# Nanobody variants against a C1q domain-containing protein

A tryptophan, two places along a strand from a methionine, marked the site studied on this C1q domain-containing protein from Pinctada imbricata. The binder was a 113-residue nanobody. None of these binders was made or assayed, so every structure and binding effect is a prediction.

Target, possibly a single domain: MVKFKSILLFLSAKAVGFFARLTKDIAHLGDGQTIEFDTVVTNEGNAYDPRHDHFIAPVAGLYQISVSIMSIPNQNIHCRILKNGVMVSQLYGALADYDADTQVIVLDLQAGDMIWVVHSGGGNERINIYNSYFSGFLIKQHF

Starting nanobody: DVQLQASGGGSVQAGGSLRLSCVASQNISSNYVNGWYRQVPGSQRERVALIGSKITTYAGSVEGRFTISRDNAKNSIYLQMNNLKPEDSAVYYCRAARGKEYWGQGTQVTVSS

The predicted pose of the binder on its target:
């Protein structure tokens, strides 16, 4: 004898993940200028702002965030990963032919926390536009 | 360095409203993320609301009740707090951040049941 079924109790899992690439040339990068990763490949949970400004955590939880920045010949590049405006990590592509720095970090975020990437340093620096990206996913939601 | 001065706190009954103000010593509109945090004694300071150049975000516990805004001409940000609850009682701090962060001294909000 079956008294009831509770199918809705099984469907609360949240999938959050994004992957955005830089495909447009950014001329005259200024200090503090946001790197607008213009091509969104993955955006599960609508966590990456479609205006290419920020990742916004849709739920509280533990997240992996990954950023890769590649320099171009005869220029270095320095970027910072910001959480709500405060630096949590930084990236440096050395003065070489092409040099990449990749930061993979784990952050405990609250709903509405914002993560983004900014340029640091003087103007007129450029980034290799084919090999730079910003991605992340929810490891575990906090209830 | 940015200096911030918060004001507008006080005591109200549950269901009431308050508006907090924060004035900065210099322009905080360009590349800053500004906002309000709150702290109850014995607890960590928690984010209430943030406002950036393109986006605004709220803690879930205050969404729909609180509204952050800014007046860039006056180097000011505001927090309109409606339908206040006793659990909103705290010291409220304004913050401005552009890589580094700067804090105001705080203003006490007390909500009686």
């Amino acid at each position: 004898m079956v008294k009831f079924k509770s199918i809705l109790l099984f469907l609360s899992a949240k999938a959050v993940g994004f992957f955005a690439r830089l495909t447009k040339d950014i001329a005259h990068l200024g200090d503090g200028q946001t790197i607008e990763f213009d091509t969104v490949v993955t955006n599960e949970g609508n966590a990456y702002d479609p205006r290419h400004d920020h990742f916004i955590a849709p739920v509280a939880g533990l997240y992996q965030i990954s950023v890769s920045i590649m320099s171009i010949p005869n220029q270095n590049i320095h970027c910072r990963i910001l959480k709500n405006g405060v630096m949590v990590s930084q990236l440096y592509g050395a003065l070489a032919d092409y040099d990449a720095d990749t930061q993979v970090i784990v952050l405990d975020l609250q709903a509405g926390d914002m993560i983004w990437v900014v340029h640091s340093g003087g103007g007129n620096e450029r980034i290799n536009i084919y090999n730079s990206y910003f991605s992340g996913f929810l490891i575990k939601q906090h209830f | 360095d940015v200096q911030l001065q918060a004001s507008g706190g006080g005591s109200v009954q549950a269901g009431g409203s308050l508006r907090l103000s924060c004035v900065a010593s210099q322009n905080i509109s360009s590349n800053y993320v500004n906002g309000w945090y709150r702290q109850v004694p014995g607890s960590q300071r928690e984010r209430v609301a943030l406002i950036g150049s393109k986006i605004t975000t709220y803690a879930g516990s205050v969404e729909g009740r609180f509204t952050i805004s800014r007046d860039n001409a006056k180097n000011s940000i505001y927090l309109q707090m409606n339908n206040l609850k006793p659990e909103d009682s705290a010291v409220y701090y304004c913050r401005a951040a552009r890589g580094k962060e700067y804090w105001g001294q705080g203003t006490q909000v007390t909500v009686s049941s």

Numbering is sequential along each chain and follows no antibody scheme. Every swap was made in the nanobody, on the best design so far, called the incumbent.

## Y58L+A97F+G99P

Introduced into the starting design, Y58L+A97F+G99P produced a predicted loss in binding. No reliable pose emerged. CDR2's Tyr58 had made no steady contact, but in CDR3, Ala97 lay against target Gly85 and Gly99 formed backbone hydrogen bonds with target Gly85 and Met87. Proline lacks an amide hydrogen and may have disrupted that pairing.

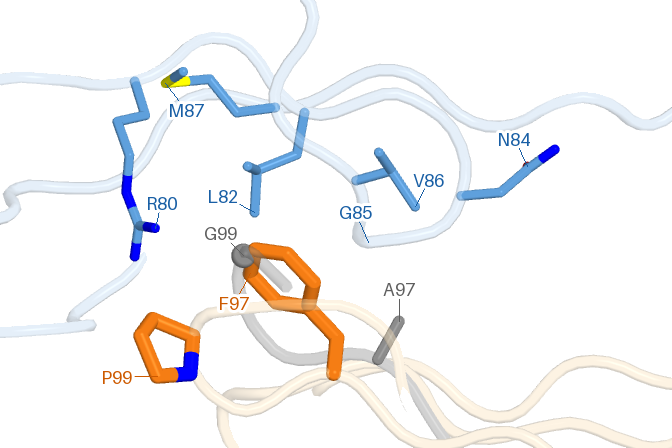
A97F and G99P near target Gly85 and Met87, with old side chains gray, new ones orange and target residues blue. In every panel, a dashed line is a polar contact in that particular model; the discussion ignores those that don't recur across predictions.

## L50I+I55V+E101V

For L50I+I55V+E101V, the computed change in binding was a decrease. CDR2's Leu50 and Ile55 had shared target Met114, and CDR3's Glu101 had touched target Val86. Altered branching and shorter reach may have loosened this packing, but the variant's placement was uncertain.

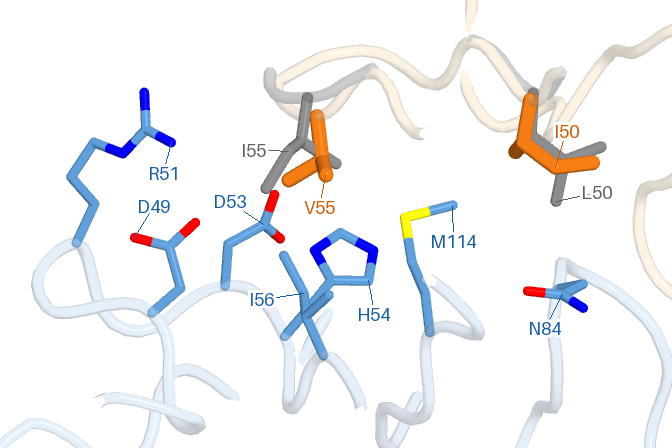
I55V and L50I, overlaid on the earlier pose, near target Ile56, Asn84 and Met114.

## L50F+R95T

The L50F+R95T variant was predicted to engage the target less strongly than the incumbent. Both original residues had met target Asn84, Leu50 by packing and CDR3's Arg95 by a hydrogen bond to its backbone. Threonine was probably too short for that bond, although no dependable pose was available to check.

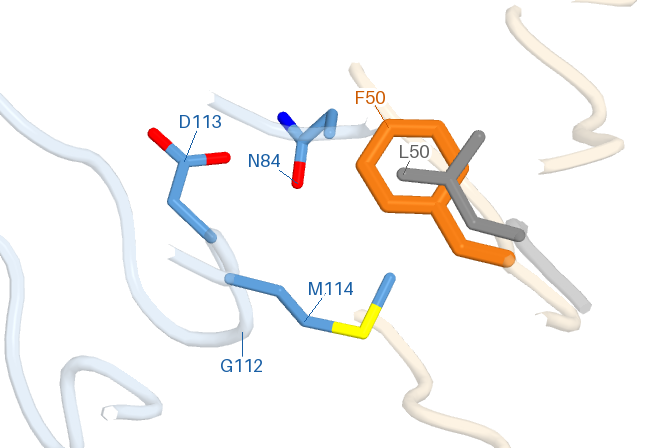
L50F near target Asn84 and Met114.

## T57K

On its own, T57K brought a predicted loss in binding. CDR2's Thr57 had hydrogen-bonded to the backbone of target Gly112 and rested on Met114. Lysine, which left the pose unresolved, may have been too long for such a close contact.

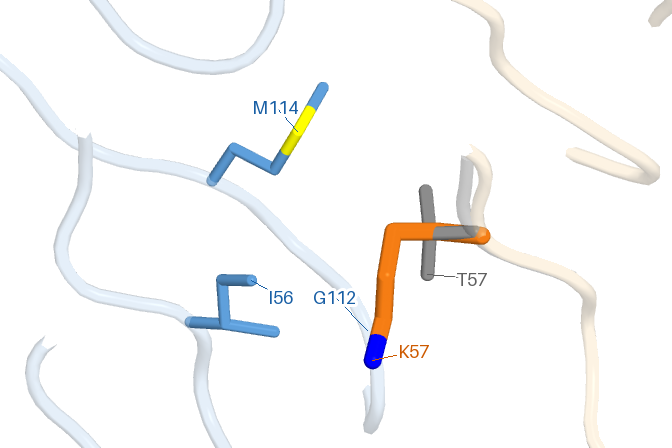
T57K, overlaid on the earlier pose, near target Gly112 and Met114.

## N31Q+V33L

Modelled binding decreased with N31Q+V33L. In CDR1, Asn31 had grazed target Asp31 and Gly32, while Val33 sat against target Asn84, Gly85 and Trp116. Both swaps added length, but without a trustworthy pose neither could be singled out.

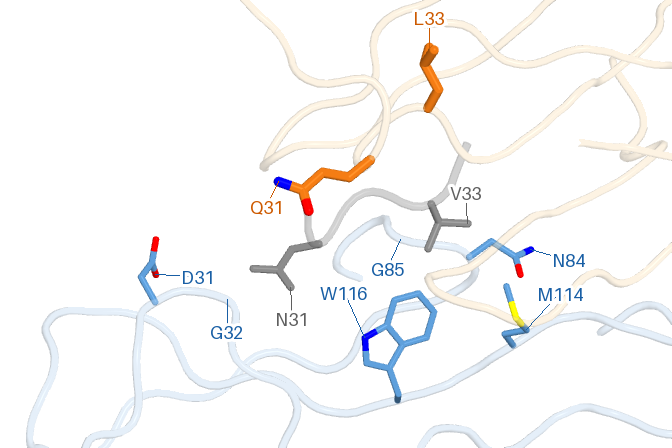
V33L and N31Q, overlaid on the earlier pose, near target Gly32, Asn84 and Trp116.

## R98T

The R98T variant was expected to bind less strongly than the incumbent. CDR3's Arg98 had only brushed target Gly85, so its contacts did not explain the decline or the uncertain docking.

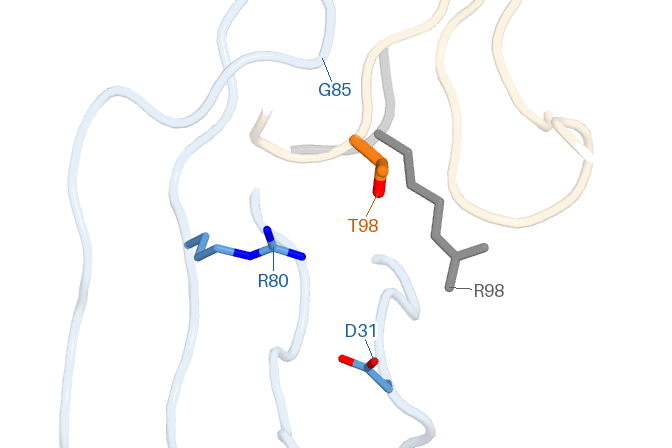
R98T near target Asp31 and Gly85.

## K54D+T57S

Placed in the incumbent, K54D+T57S lowered predicted binding. The pose became unreliable. Aspartate put a negative charge where CDR2's Lys54 had formed a salt bridge with target Glu36, and serine removed a methyl group beside target Met114. Either could have mattered.

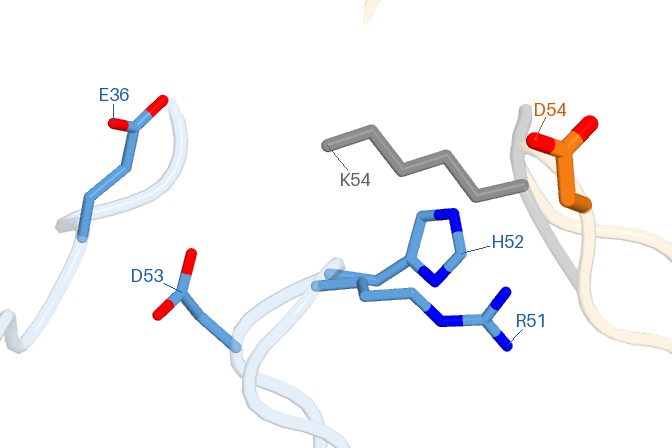
K54D near target Glu36 and His52.

## L50R

The computed effect of L50R was a decrease in binding. Leu50 had nestled against target Asn84 and Met114, whereas arginine yielded no credible pose. A long, charged side chain probably suited this partly nonpolar spot poorly.

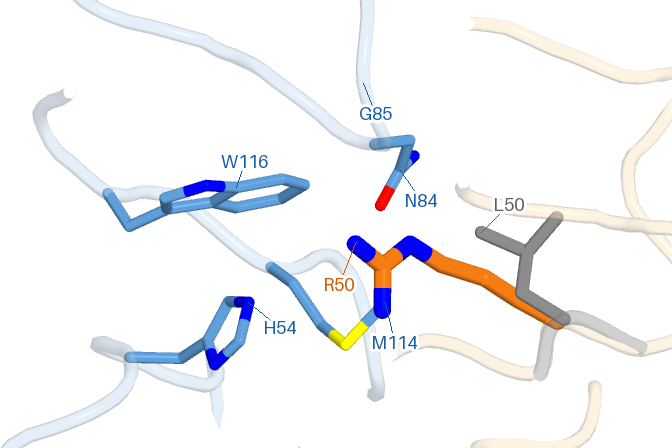
L50R, overlaid on the earlier pose, near target Asn84 and Met114.

## N31T+V33M+G99Y

The N31T+V33M+G99Y variant was predicted to engage the target far more strongly, and it became the incumbent. Tyr99 kept glycine's backbone bonds and added a ring against target Arg80, Leu82, Val118 and Ser120. Met33 still touched target Asn84 and Trp116 but traded Gly85 for Met114, and Thr31 settled onto target Gly32.

Elsewhere, the binder's Arg98 gained a salt bridge with target Asp31, and Lys54 a backbone hydrogen bond to target His52. Broader packing plausibly helped, though the three swaps shared the credit.

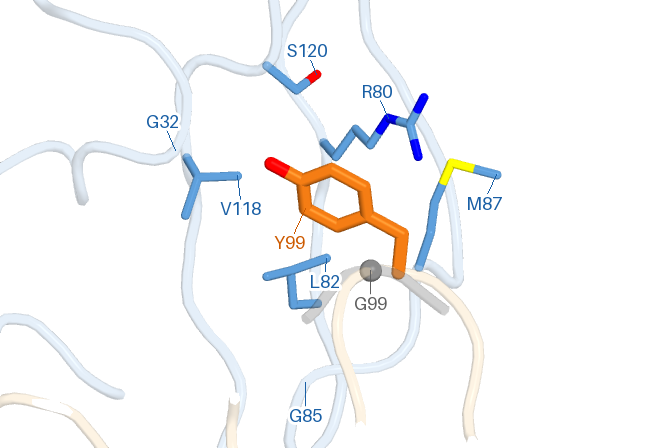
G99Y near target Arg80, Leu82, Val118 and Ser120.

## K54Y+E101A

Introduced into the new incumbent, K54Y+E101A produced a large predicted loss. Tyrosine could not replace Lys54's salt bridge with target Glu36, and alanine offered target Val86 less surface than Glu101 had. The complex could not be modelled convincingly, and the two effects stayed entangled.

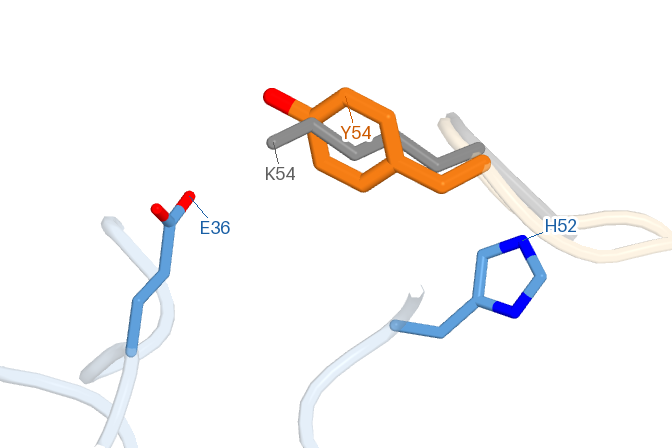
K54Y, overlaid on the earlier pose, near target Glu36 and His52.

## M33L

For M33L, computed binding fell steeply. Met33 had spanned target Asn84, Met114 and Trp116, while leucine gave no settled pose. Because both are hydrophobic, shape seemed to matter: flexible, unbranched methionine may have fitted where leucine's forked end could not.

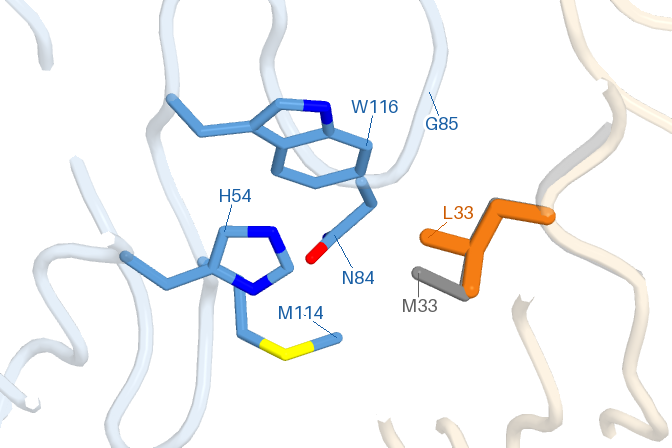
M33L, overlaid on the earlier pose, near target Asn84, Met114 and Trp116.

## Y99W+K100E

The Y99W+K100E variant was predicted to bind more strongly than the incumbent and replaced it. Trp99 retained the backbone bonds and the packing on target Arg80, Leu82 and Val118, exchanging Ser120 for Gly32. Binder position 100 only skimmed target Val86 with either charge. The larger ring was a plausible cause, but the charge reversal was never tested separately.

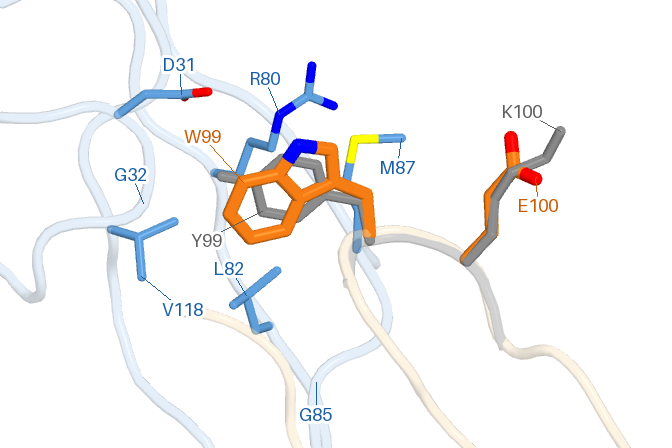
Y99W and K100E near target Gly32, Arg80, Leu82 and Val118.

## I55L+R95Y+R98H

Together, I55L+R95Y+R98H caused a large predicted loss in binding. Ile55 had leaned on target His52 and Met114, Arg95 had bonded to target Asn84, and Arg98 had paired with target Asp31. Removing both arginines probably cost those polar links, though the new pose was too uncertain to tell.

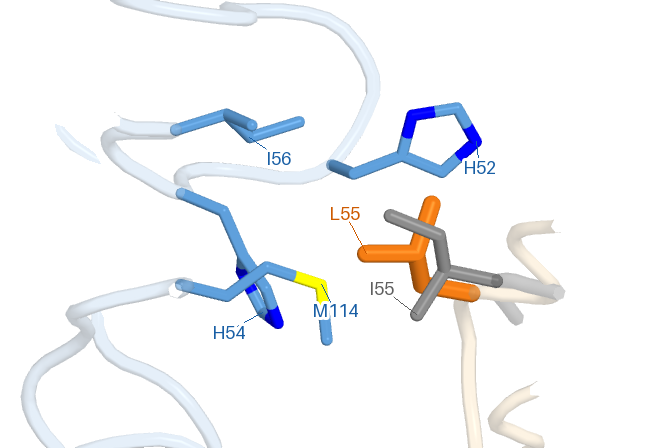
I55L near target His52 and Met114.

## R98H

The modelled change for R98H alone was a large decrease in binding. His98 merely grazed target Gly85, the salt bridge with target Asp31 disappeared, and the binder's Thr31 lost its contact with target Gly32. Shorter and mostly neutral, histidine apparently could not hold this edge of the site.

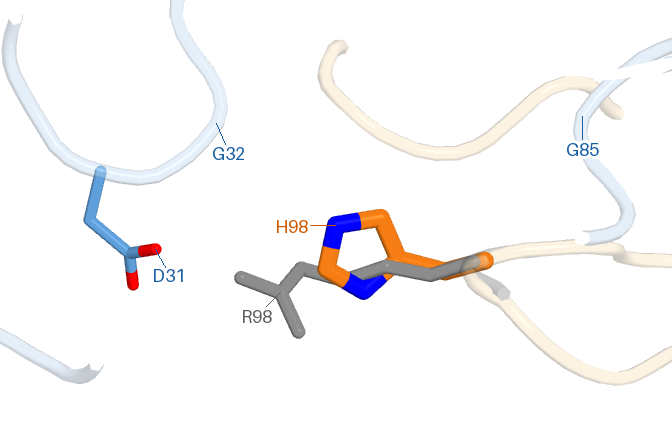
R98H near target Asp31, Gly32 and Gly85.

## T57N

The T57N variant was predicted to engage the target more strongly and was carried forward. By this stage, Thr57 touched only target Met114. Asn57 kept that contact and restored the hydrogen bond to the backbone of target Gly112, suggesting that its amide supplied the needed reach without lysine's length or charge.

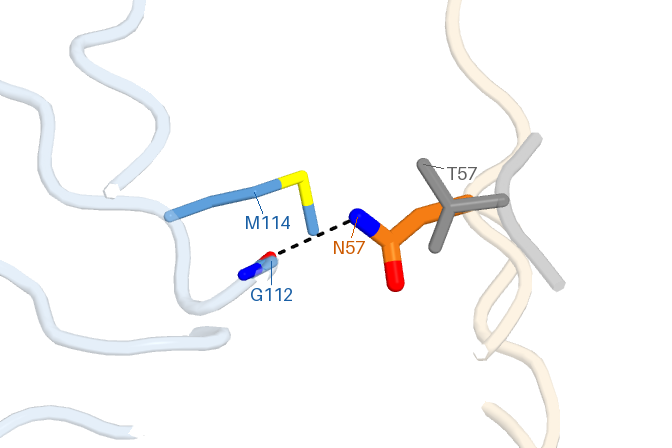
T57N near target Gly112 and Met114.

## I55S+R98N+E101V

Introduced into the incumbent, I55S+R98N+E101V produced a large predicted loss. Ile55 had lain against target His52 and His54, Arg98 had paired with target Asp31, and Glu101 had touched target Val86. No firm pose remained. Losing the salt bridge was a likely contributor, given R98H.

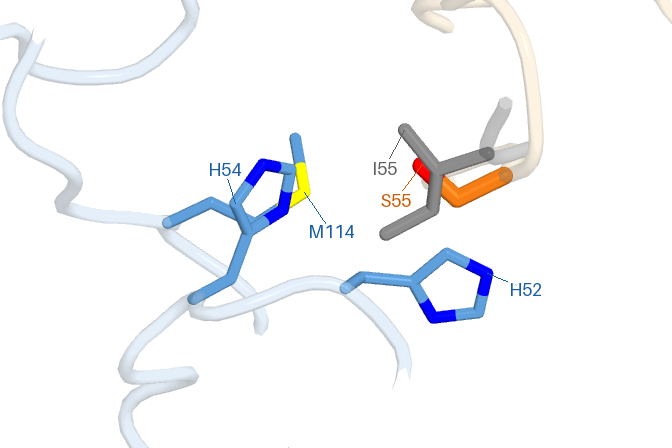
I55S near target His52 and His54.

## T31L

For T31L, computed binding decreased sharply. Thr31 had rested on target Gly32, but Leu31 made no lasting contact and the nanobody shifted. The larger side chain may not have fitted so close to the target's backbone.

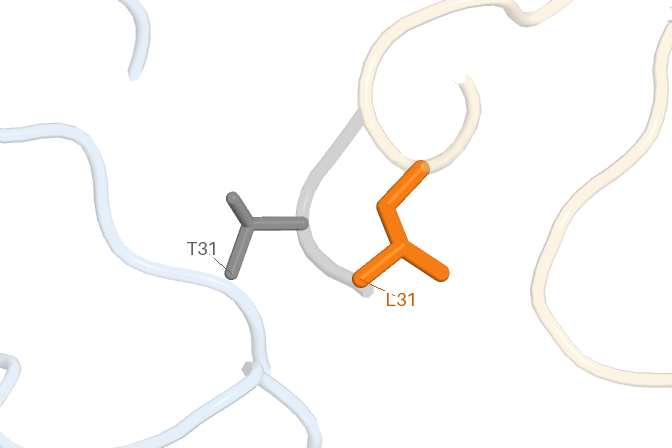
T31L, with the old binder overlaid on the new pose and no target residue close enough to draw.

## What the target wants from a binder

The best design carried N31T+V33M+T57N+G99W+K100E. It was predicted to bind far better than the start, with a confidently modelled interface.

Final nanobody: DVQLQASGGGSVQAGGSLRLSCVASQNISSTYMNGWYRQVPGSQRERVALIGSKITNYAGSVEGRFTISRDNAKNSIYLQMNNLKPEDSAVYYCRAARWEEYWGQGTQVTVSS

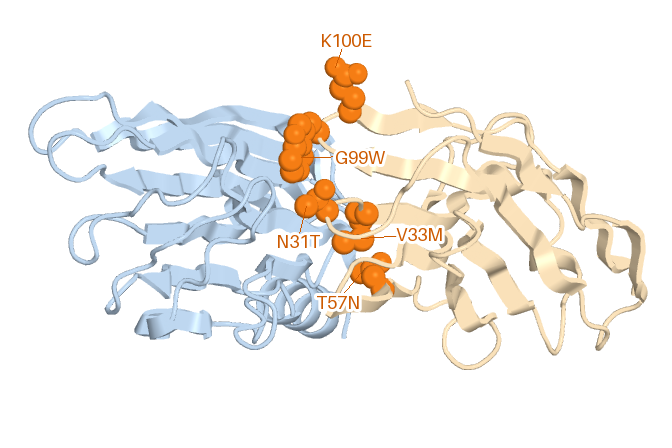
The final complex, with the target pale blue, the binder pale orange and side chains that differ from the start as orange spheres.

The predictions favored a large aromatic at binder position 99, covering target Arg80, Leu82 and Val118 while its backbone paired with Gly85 and Met87. Around target Asn84 and Met114, they favored methionine at binder position 33, which also reached target Trp116, and leucine at 50. The binder's Ile55, Ala97 and Glu101 added packing, but were only ever changed alongside other residues.

Among polar contacts, the models favored arginine at binder position 98 for target Asp31, asparagine at 57 for the Gly112 backbone, and a small threonine at 31 against Gly32. Arg95 and Lys54 were retained, although Lys54 ended with only its backbone bond to target His52. Framework Arg47, never varied, formed a salt bridge with target Asp113 and a hydrogen bond to the Ala111 backbone.

On the evidence of single swaps, the predictions argued against leucine at binder positions 31 or 33, arginine at 50, lysine at 57, and threonine or histidine at 98.